An exposed β-strand edge beside a patch of aromatic side chains poses a double chemical problem: a binder must satisfy the backbone amides of the strand while covering the rings, all within a rim of charged residues. The target presenting this site is an archaeal protein of the SRPBCC family, or possibly one domain of it. The starting design, an 87-residue minibinder, lays its second strand along the edge and its first helix over the patch.

Target sequence: MQDPNPLPWGAQDRFQAHFVVQQEIGNDTESWRLRRVARTRLKTTGHFGSKKIIGVTWEGGKLAEDLNADSSLNEMIASQSVNDATIFVDPTDNGIRIYGKWKNSYDFGITKELFDIYNNIAGYIKKIN

Starting binder: QRRRRRRRRRFRFRGRIRVPIDDIDEALRIARRIFLRVRRRQFRRYRRRWDRIAFFVPVFFKVDPDDRFAIEVEVDFRRRRRRRRRR

Predicted structure:
């Protein structure tokens, strides 16, 4: 039996990849959490859906400060689509989550390059005090 | 309350693998395989109702302290609005 592709009209596969970094919680859970919040802020140029990323910065706590200092990582992020370059890092009860926007795609929606970006961010999460 | 209602349309498919962190290609290959299997199973199960269901398929790469990945794929779907159903 063959898998029909594409899906019928109205059906949507919504893909999202998450990295969940397990880490022991420190002695001040709120301060610990605030230090590990981060999100990208994108500067773009262009119009009519041909937007191009010209700058990537991070907003948040200590993690965001550390990520801002990594120009190579931020250049990798700038080479992604606007959708994939929108990245969030949030502490949760199950660990620290790295994720992006939902994709309207019936295909597997994380590339090796995006995986590498998430894995680099996970490295910063593991090092932060 | 209505907790049974909330779960009746949720399906969860999970694969757990152990992949060294430096073997990114293997992690992606396994995650893609699981994702496609989950999608194919959903399509076969609901093929006459595809136009009435929206699917949400998160893929989780859980990184443990040993820098190994545990891959988990969930399916969450929502009933699309029906023409006669108001609420």
């Amino acid at each position: 039996m063959q898998d029909p592709n594409p899906l019928p009209w109205g059906a949507q596969d919504r893909f999202q990849a998450h990295f969940v970094v397990q880490q022991e919680i420190g002695n001040d859970t709120e301060s610990w959490r605030l230090r590990r919040v981060a999100r990208t802020r994108l500067k773009t140029t262009g119009h009519f859906g041909s937007k191009k990323i010209i700058g990537v910065t991070w907003e948040g706590g200590k993690l965001a400060e550390d990520l801002n200092a990594d120009s190579s990582l931020n250049e990798m992020i700038a080479s992604q689509s606007v959708n994939d370059a929108t990245i969030f890092v949030d502490p949760t009860d199950n660990g620290i989550r790295i994720y992006g926007k939902w994709k309207n795609s019936y295909d597997f929606g994380i590339t090796k390059e995006l995986f590498d970006i998430y894995n680099n961010i996970a490295g910063y999460i593991k090092k932060i005090n | 309350q209505r907790r049974r209602r909330r779960r009746r349309r949720r399906f969860r498919f999970r694969g757990r693998i152990r992949v060294p962190i430096d073997d990114i290609d293997e992690a992606l290959r396994i995650a893609r395989r699981i994702f496609l299997r989950v999608r194919r199973r959903q399509f076969r199960r609901y093929r006459r109702r595809w136009d009435r269901i929206a699917f949400f398929v998160p893929v989780f790469f859980k990184v443990d302290p040993d820098d190994r990945f545990a891959i988990e794929v969930e399916v969450d779907f929502r009933r699309r609005r029906r023409r006669r159903r108001r609420r």

All structures and binding outcomes here come from prediction, and none has been measured. Every change is made in the binder, and each design is compared with the reference, the best design up to that point.

## Design 1: positions 53 and 57

Following Ile53Tyr and Val57Ile, both in the second strand, the binder is predicted to bind more strongly than the starting design. Ile53 only grazes target Ala11 and Gln12, and tyrosine finds no lasting partner. Position 57 keeps its backbone hydrogen bond to target Arg14, while contacts with target Asn119 and Asp13 lapse elsewhere. These contacts do not explain the gain. Both changes enter the reference.

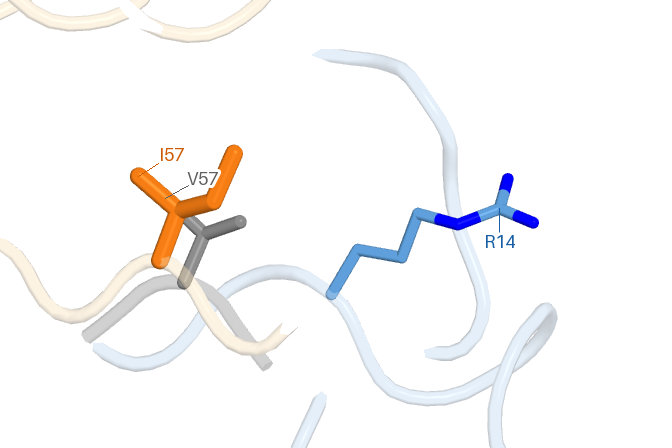
Val57Ile beside target Arg14, with the old side chain in gray, the new one in orange and target residues in blue. Dashes in these pictures mark polar contacts in a single prediction; the text counts only contacts that most of the models share.

## Design 2: position 58

After Pro58Thr, the modelled binder holds the target more tightly than the reference does. Proline rests against target Trp102, whereas threonine meets His18. Nearby, binder Phe55 and Ile57 gain backbone hydrogen bonds to target Asp13 and Gln16. Proline constrains the backbone and lacks an amide hydrogen, so replacing it with a strand-favoring residue probably lets the edges pair more fully. The change is kept.

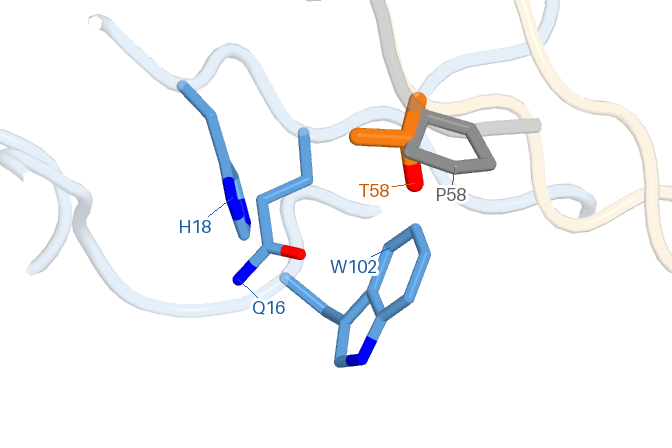
Pro58Thr with target Gln16, His18 and Trp102.

## Design 3: positions 56 and 83

Consider Phe56Met with Arg83Phe: predicted affinity is essentially unaltered. In the strand, methionine retains the phenylalanine's contact with target Trp102 but gives up Arg14, suggesting that a ring is dispensable here. Loop position 83 engages the target in neither form. The reference stands.

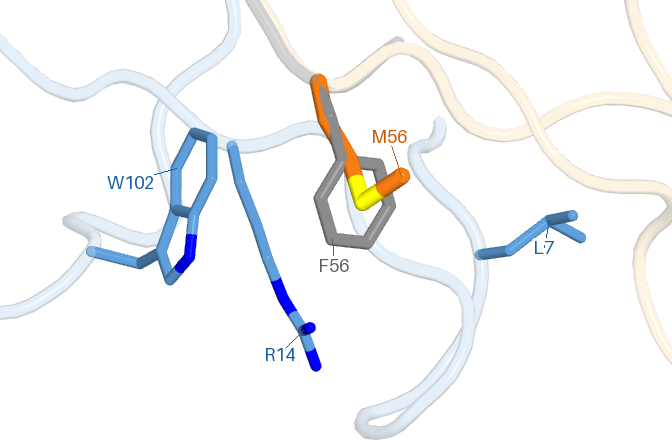
Phe56Met with target Leu7, Arg14 and Trp102.

## Design 4: positions 67 and 69

For Asp67Asn and Phe69Ser, in the third strand, the predicted outcome is a loss of affinity. Neutral asparagine forfeits the salt bridge to target Lys126, and small, polar serine no longer covers target Phe19 and Phe115. Either loss could be responsible, and the pair is dropped.

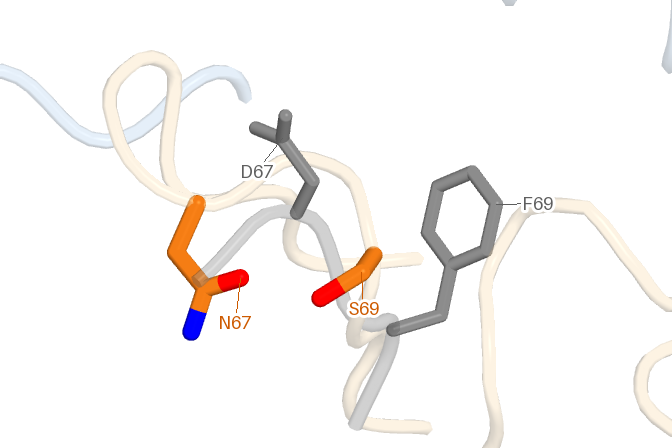
Phe69Ser and Asp67Asn, with the old binder overlaid on the new pose and no target residue near enough to draw.

## Design 5: position 25

The binder carrying Asp25Thr matches the reference in computed binding. This helix position trades a salt bridge with target Lys112 for a glancing contact. The ion pair apparently contributes little, as is common where water competes for the charges. The reference keeps aspartate.

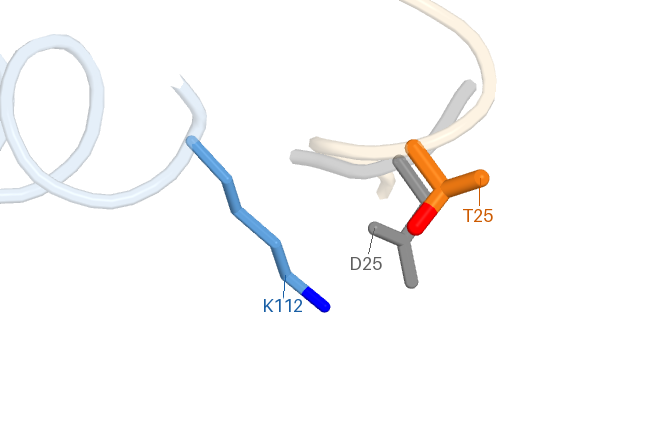
Asp25Thr beside target Lys112.

## Design 6: position 65

With Pro65Ser, the binder is expected to bind about as tightly as before. Both residues merely brush target Gln22. This proline lies in a loop beyond the paired strand, where its rigidity seems to matter little. The change is not retained.

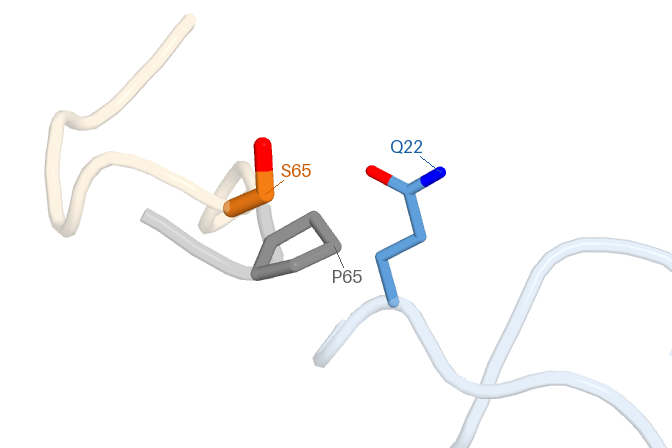
Pro65Ser beside target Gln22.

## Design 7: positions 56 and 61

Following Phe56Val and Phe61Val, predicted binding is weaker. Val56 preserves the contacts with target Arg14 and Trp102. Val61 keeps the backbone bonds to target His18 and Val20 and still meets Phe19 and Phe115, but falls short of Ile110. A less completely filled hydrophobic pocket is the likelier cause, although the changes are not separated. Both are discarded.

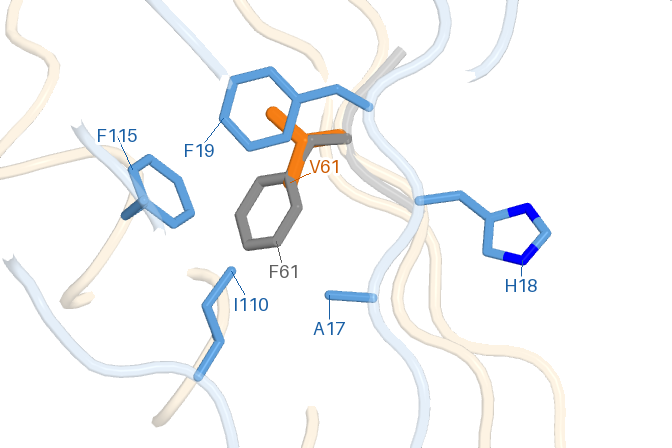
Phe61Val with target Ala17, His18, Phe19, Ile110 and Phe115.

## Design 8: positions 53 and 63

After Tyr53Arg and Val63Tyr, the binder is predicted to hold on more loosely. Position 53 stays marginal. Tyr63 reaches target Phe19, Val21, Ala122 and Lys126 and hydrogen-bonds to Asn119, but the backbone bond to Gln22 disappears and the binder settles differently. The bulky ring may gain its contacts at the expense of strand pairing. Neither change is kept.

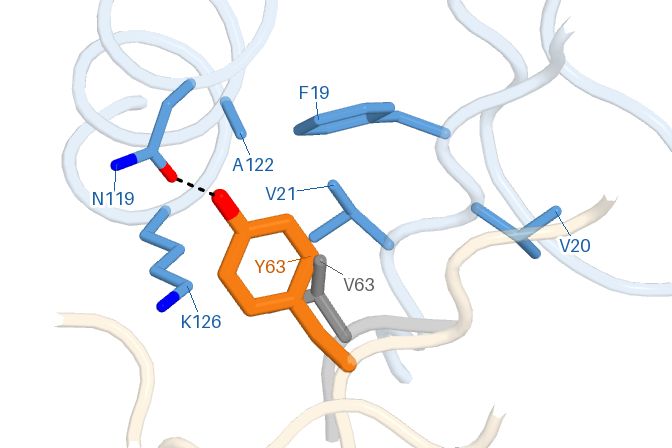
Val63Tyr with target Phe19, Val20, Val21, Asn119, Ala122 and Lys126.

## Design 9: positions 24 and 56

When Ile24Thr is combined with Phe56Leu, predicted affinity rises. In the helix, threonine stays against target Phe115 but leaves Asp116, perhaps sparing that carboxylate a nonpolar neighbor. Leu56 keeps target Trp102 and releases Arg14, while binder Thr58 now lies against target Gln16 and hydrogen-bonds to it. The gain cannot be assigned to either change alone, and both enter the reference.

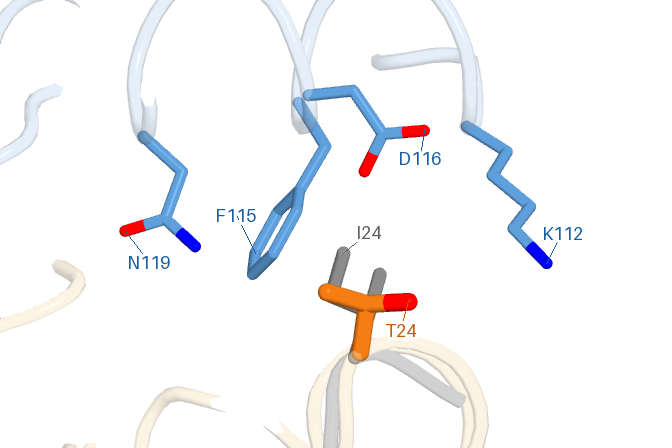
Ile24Thr with target Lys112, Phe115, Asp116 and Asn119.

## Design 10: positions 32 and 54

For Arg32Glu and Ala54Ile, the prediction is no appreciable change in affinity. Helix position 32 contacts target Phe108 with either charge, plausibly through its methylene groups. In the strand, Ile54 keeps target Gln12 but loses Ala11. Binder Thr58 also parts from target Gln16, at no evident net cost. The reference is unchanged.

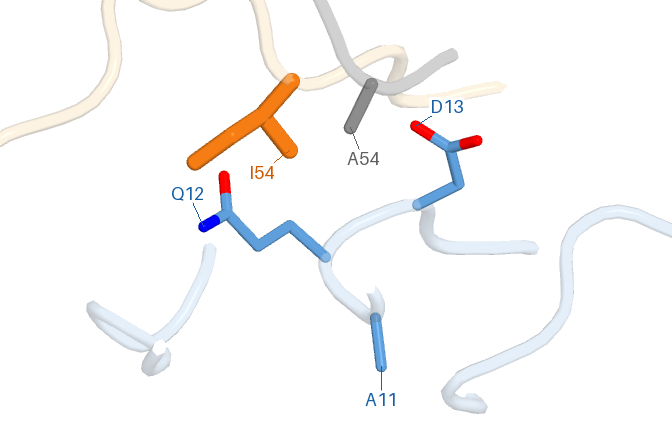
Ala54Ile with target Ala11, Gln12 and Asp13.

## Design 11: positions 35 and 63

The design bearing Phe35Met and Val63Ala falls far below the reference in predicted binding. Met35 retains target Phe15 and Phe108 but loses Asp107; Ala63 loses Val21 and the backbone bond to Gln22. The binder repositions, with its Leu28 and Ala31 leaving target Phe108. Weakening helix and strand together may explain the size of the loss. Both changes are dropped.

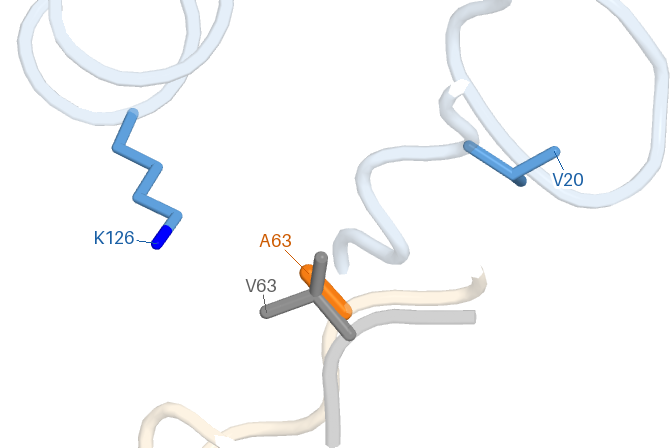
Val63Ala with target Val20 and Lys126, the old binder overlaid on the new pose.

## Design 12: positions 36 and 52

With Leu36Arg and Arg52Phe, binding is expected to stay much the same. Helix residue Leu36 only skims target Asp107, and arginine forms no lasting salt bridge in its place. Loop position 52 remains unengaged. Binder Thr24 gains a hydrogen bond to target Asp116 without evident benefit, and the reference stands.

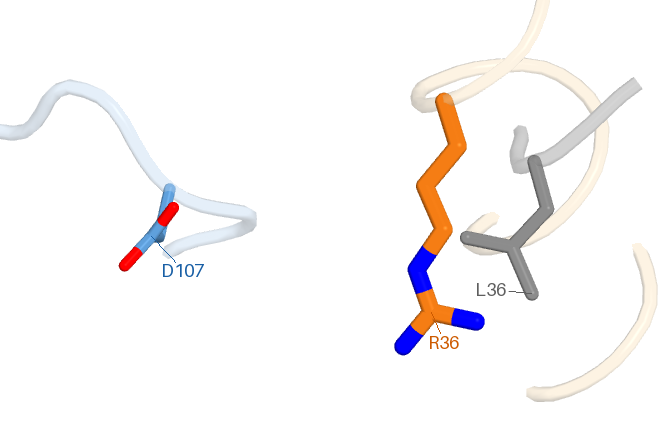
Leu36Arg near target Asp107.

## Design 13: positions 31 and 52

Following Ala31Gly and Arg52Phe, the modelled binder binds about as strongly as before. Removing the methyl group leaves helix position 31 only faintly touching target Phe108, and Phe52 just grazes target Leu7. Larger helix side chains presumably cover Phe108 well enough. Neither change is adopted.

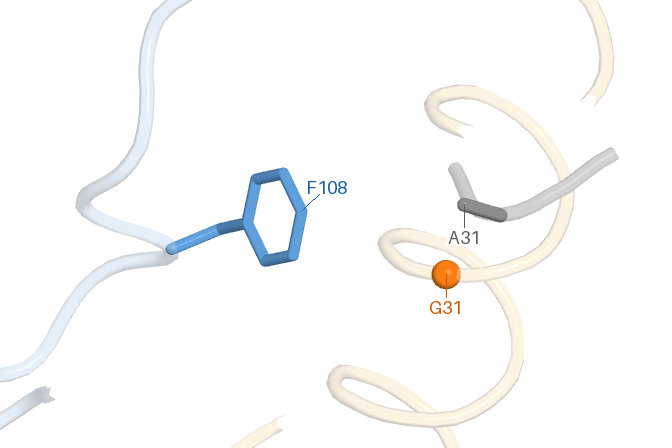
Ala31Gly beside target Phe108.

## Design 14: position 52

After Arg52Phe alone, the predicted hold on the target is about that of the reference. Neither side chain has a persistent partner, so exchanging charge for a ring offers the interface little. This makes it unlikely that the change masked an effect in the two preceding designs. Arginine stays.

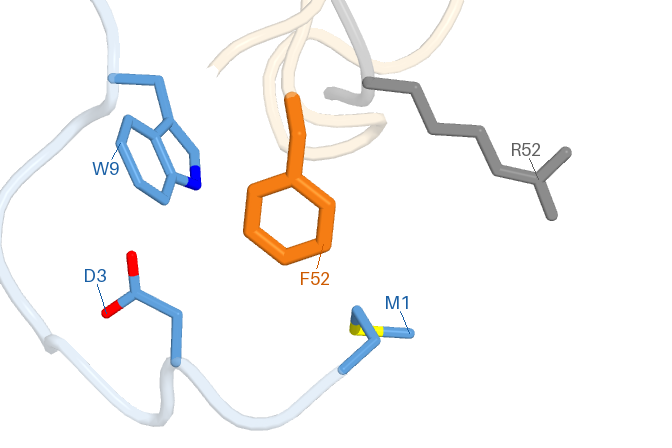
Arg52Phe with target Met1, Asp3 and Trp9, the old binder overlaid on the new pose.

## Design 15: positions 62 and 81

Consider Lys62Arg with Arg81Trp: computed affinity is neither raised nor lowered. Strand position 62 keeps its charge and its slight contact with target Val20. In the loop, Trp81 acquires a contact with target Leu7, but this peripheral patch seems to add little. The reference remains.

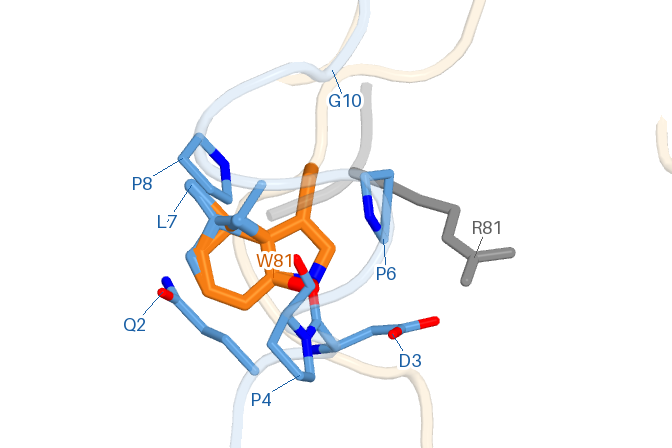
Arg81Trp with target Gln2, Asp3, Pro4, Pro6, Leu7, Pro8 and Gly10.

## Design 16: positions 63 and 81

For Val63Lys and Arg81Glu, a loss of affinity is predicted. Lys63 preserves the backbone pairing and hydrogen-bonds to target Asn119, but abandons Val21 and brings positive charge close to Lys126. Since position 81 has no stable contact in either form, repulsion and poorer packing at 63 are the probable causes. The pair is discarded.

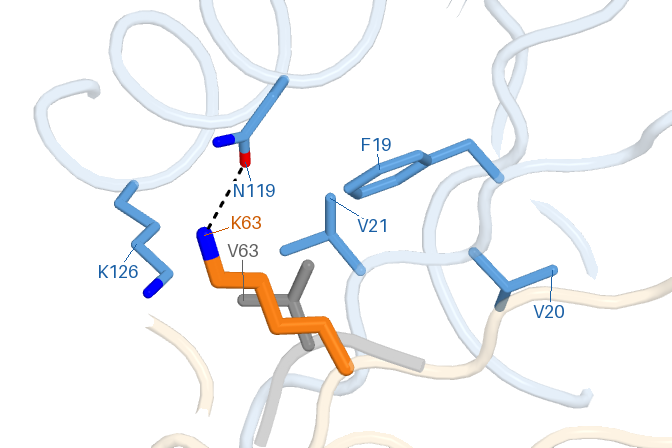
Val63Lys with target Phe19, Val20, Val21, Asn119 and Lys126.

## Design 17: positions 61 and 81

The binder carrying Phe61Leu and Arg81Thr greatly underperforms the reference in predicted binding. Like valine earlier, Leu61 keeps the backbone bonds and target Phe19 and Phe115 but misses Ile110, while Thr81 is unengaged. Binder Ile21 also loses its backbone hydrogen bond to target Asn119. The pocket seems to need the reach of a ring, although the contacts leave the severity of this loss unexplained. Neither change is kept.

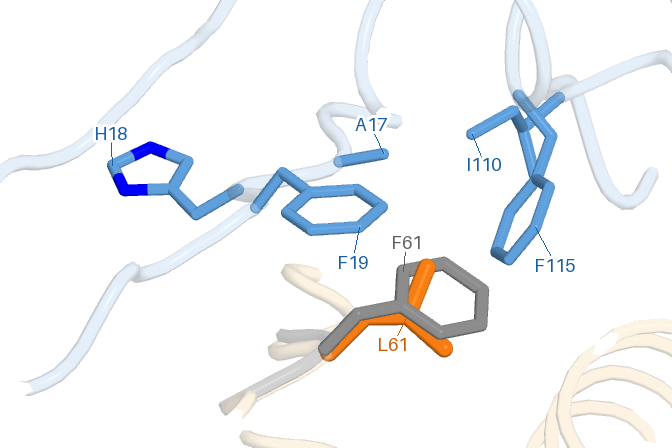
Phe61Leu with target Ala17, His18, Phe19, Ile110 and Phe115.

## Design 18: position 31

With Ala31Gly alone, the binder is expected to bind just as tightly. Contact with target Phe108 again fades, supporting the view that this methyl group is a minor contributor. The reference retains alanine.

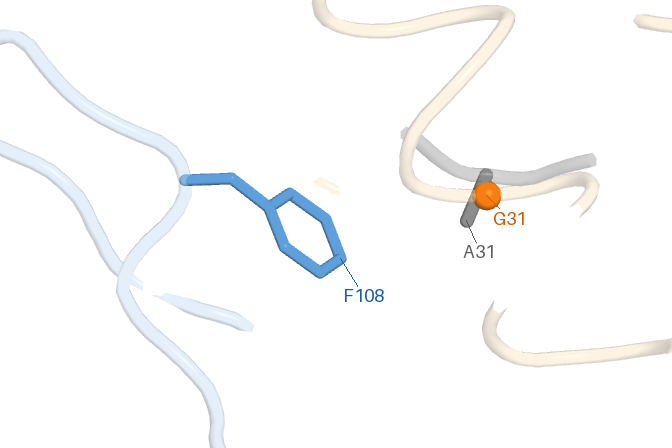
Ala31Gly on its own, beside target Phe108.

## Design 19: positions 57 and 65

Following Ile57Asp and Pro65Asp, predicted binding is about as strong as before. Asp57 maintains the bonds to target Arg14 and Gln16, which use the backbone and so can survive a very different side chain. Asp65, like proline, only brushes target Gln22. Elsewhere, binder Arg39 loses its salt bridge to target Asp107, and Thr24 gains a hydrogen bond to Asp116. The reference stands.

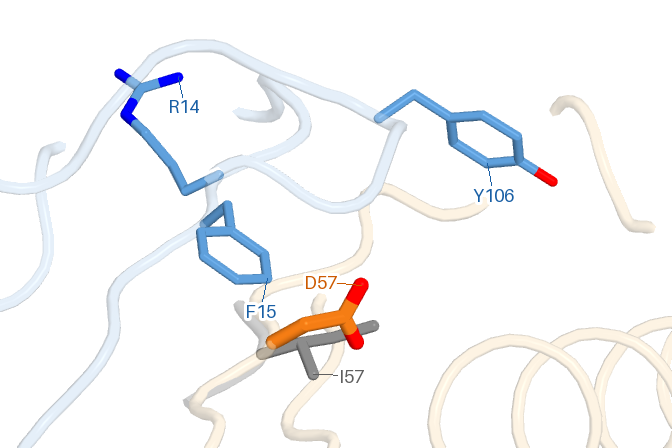
Ile57Asp with target Arg14, Phe15 and Tyr106.

## The resulting binder

The best design overall is design 9, which carries Ile24Thr, Ile53Tyr, Phe56Leu, Val57Ile and Pro58Thr. It is predicted to bind far better than the starting design, with a confidently modelled interface.

Final binder: QRRRRRRRRRFRFRGRIRVPIDDTDEALRIARRIFLRVRRRQFRRYRRRWDRYAFLITVFFKVDPDDRFAIEVEVDFRRRRRRRRRR

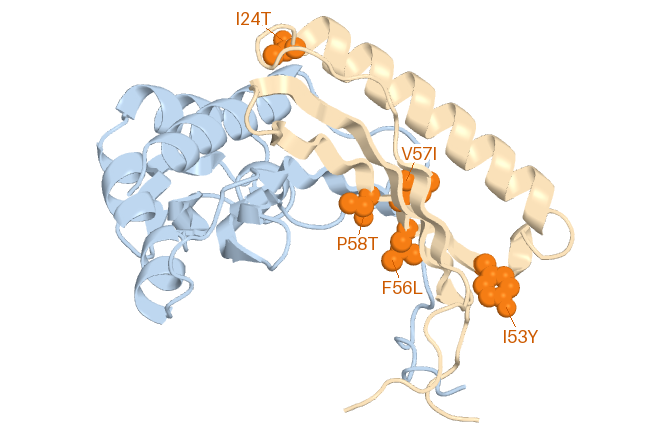
The final complex, with the target pale blue, the binder pale orange and side chains that differ from the start as orange spheres.

The predictions favor an unbroken strand, binder positions 55 to 63, paired with the target from Asp13 to Gln22. Threonine suits position 58 better than proline, and a medium-sized nonpolar residue suffices at 56 against target Trp102. Position 61 appears to need phenylalanine to span target Phe19, Ile110 and Phe115. Position 63 prefers compact valine, as designs with tyrosine, alanine or lysine there all fare worse, though each carries a second change.

Around this strand, the favored binder covers target Phe108 and Phe115 with its helix, notably Leu28 and Phe35, and accommodates threonine at 24. It also retains Phe69 over target Phe19 and Phe115, and Asp67 opposite target Lys126. The models argue against shrinking the binder's aromatic side chains at 35, 61 and 69 or placing positive charge near target Lys126, and they show little return from the substitutions tried in the peripheral loops.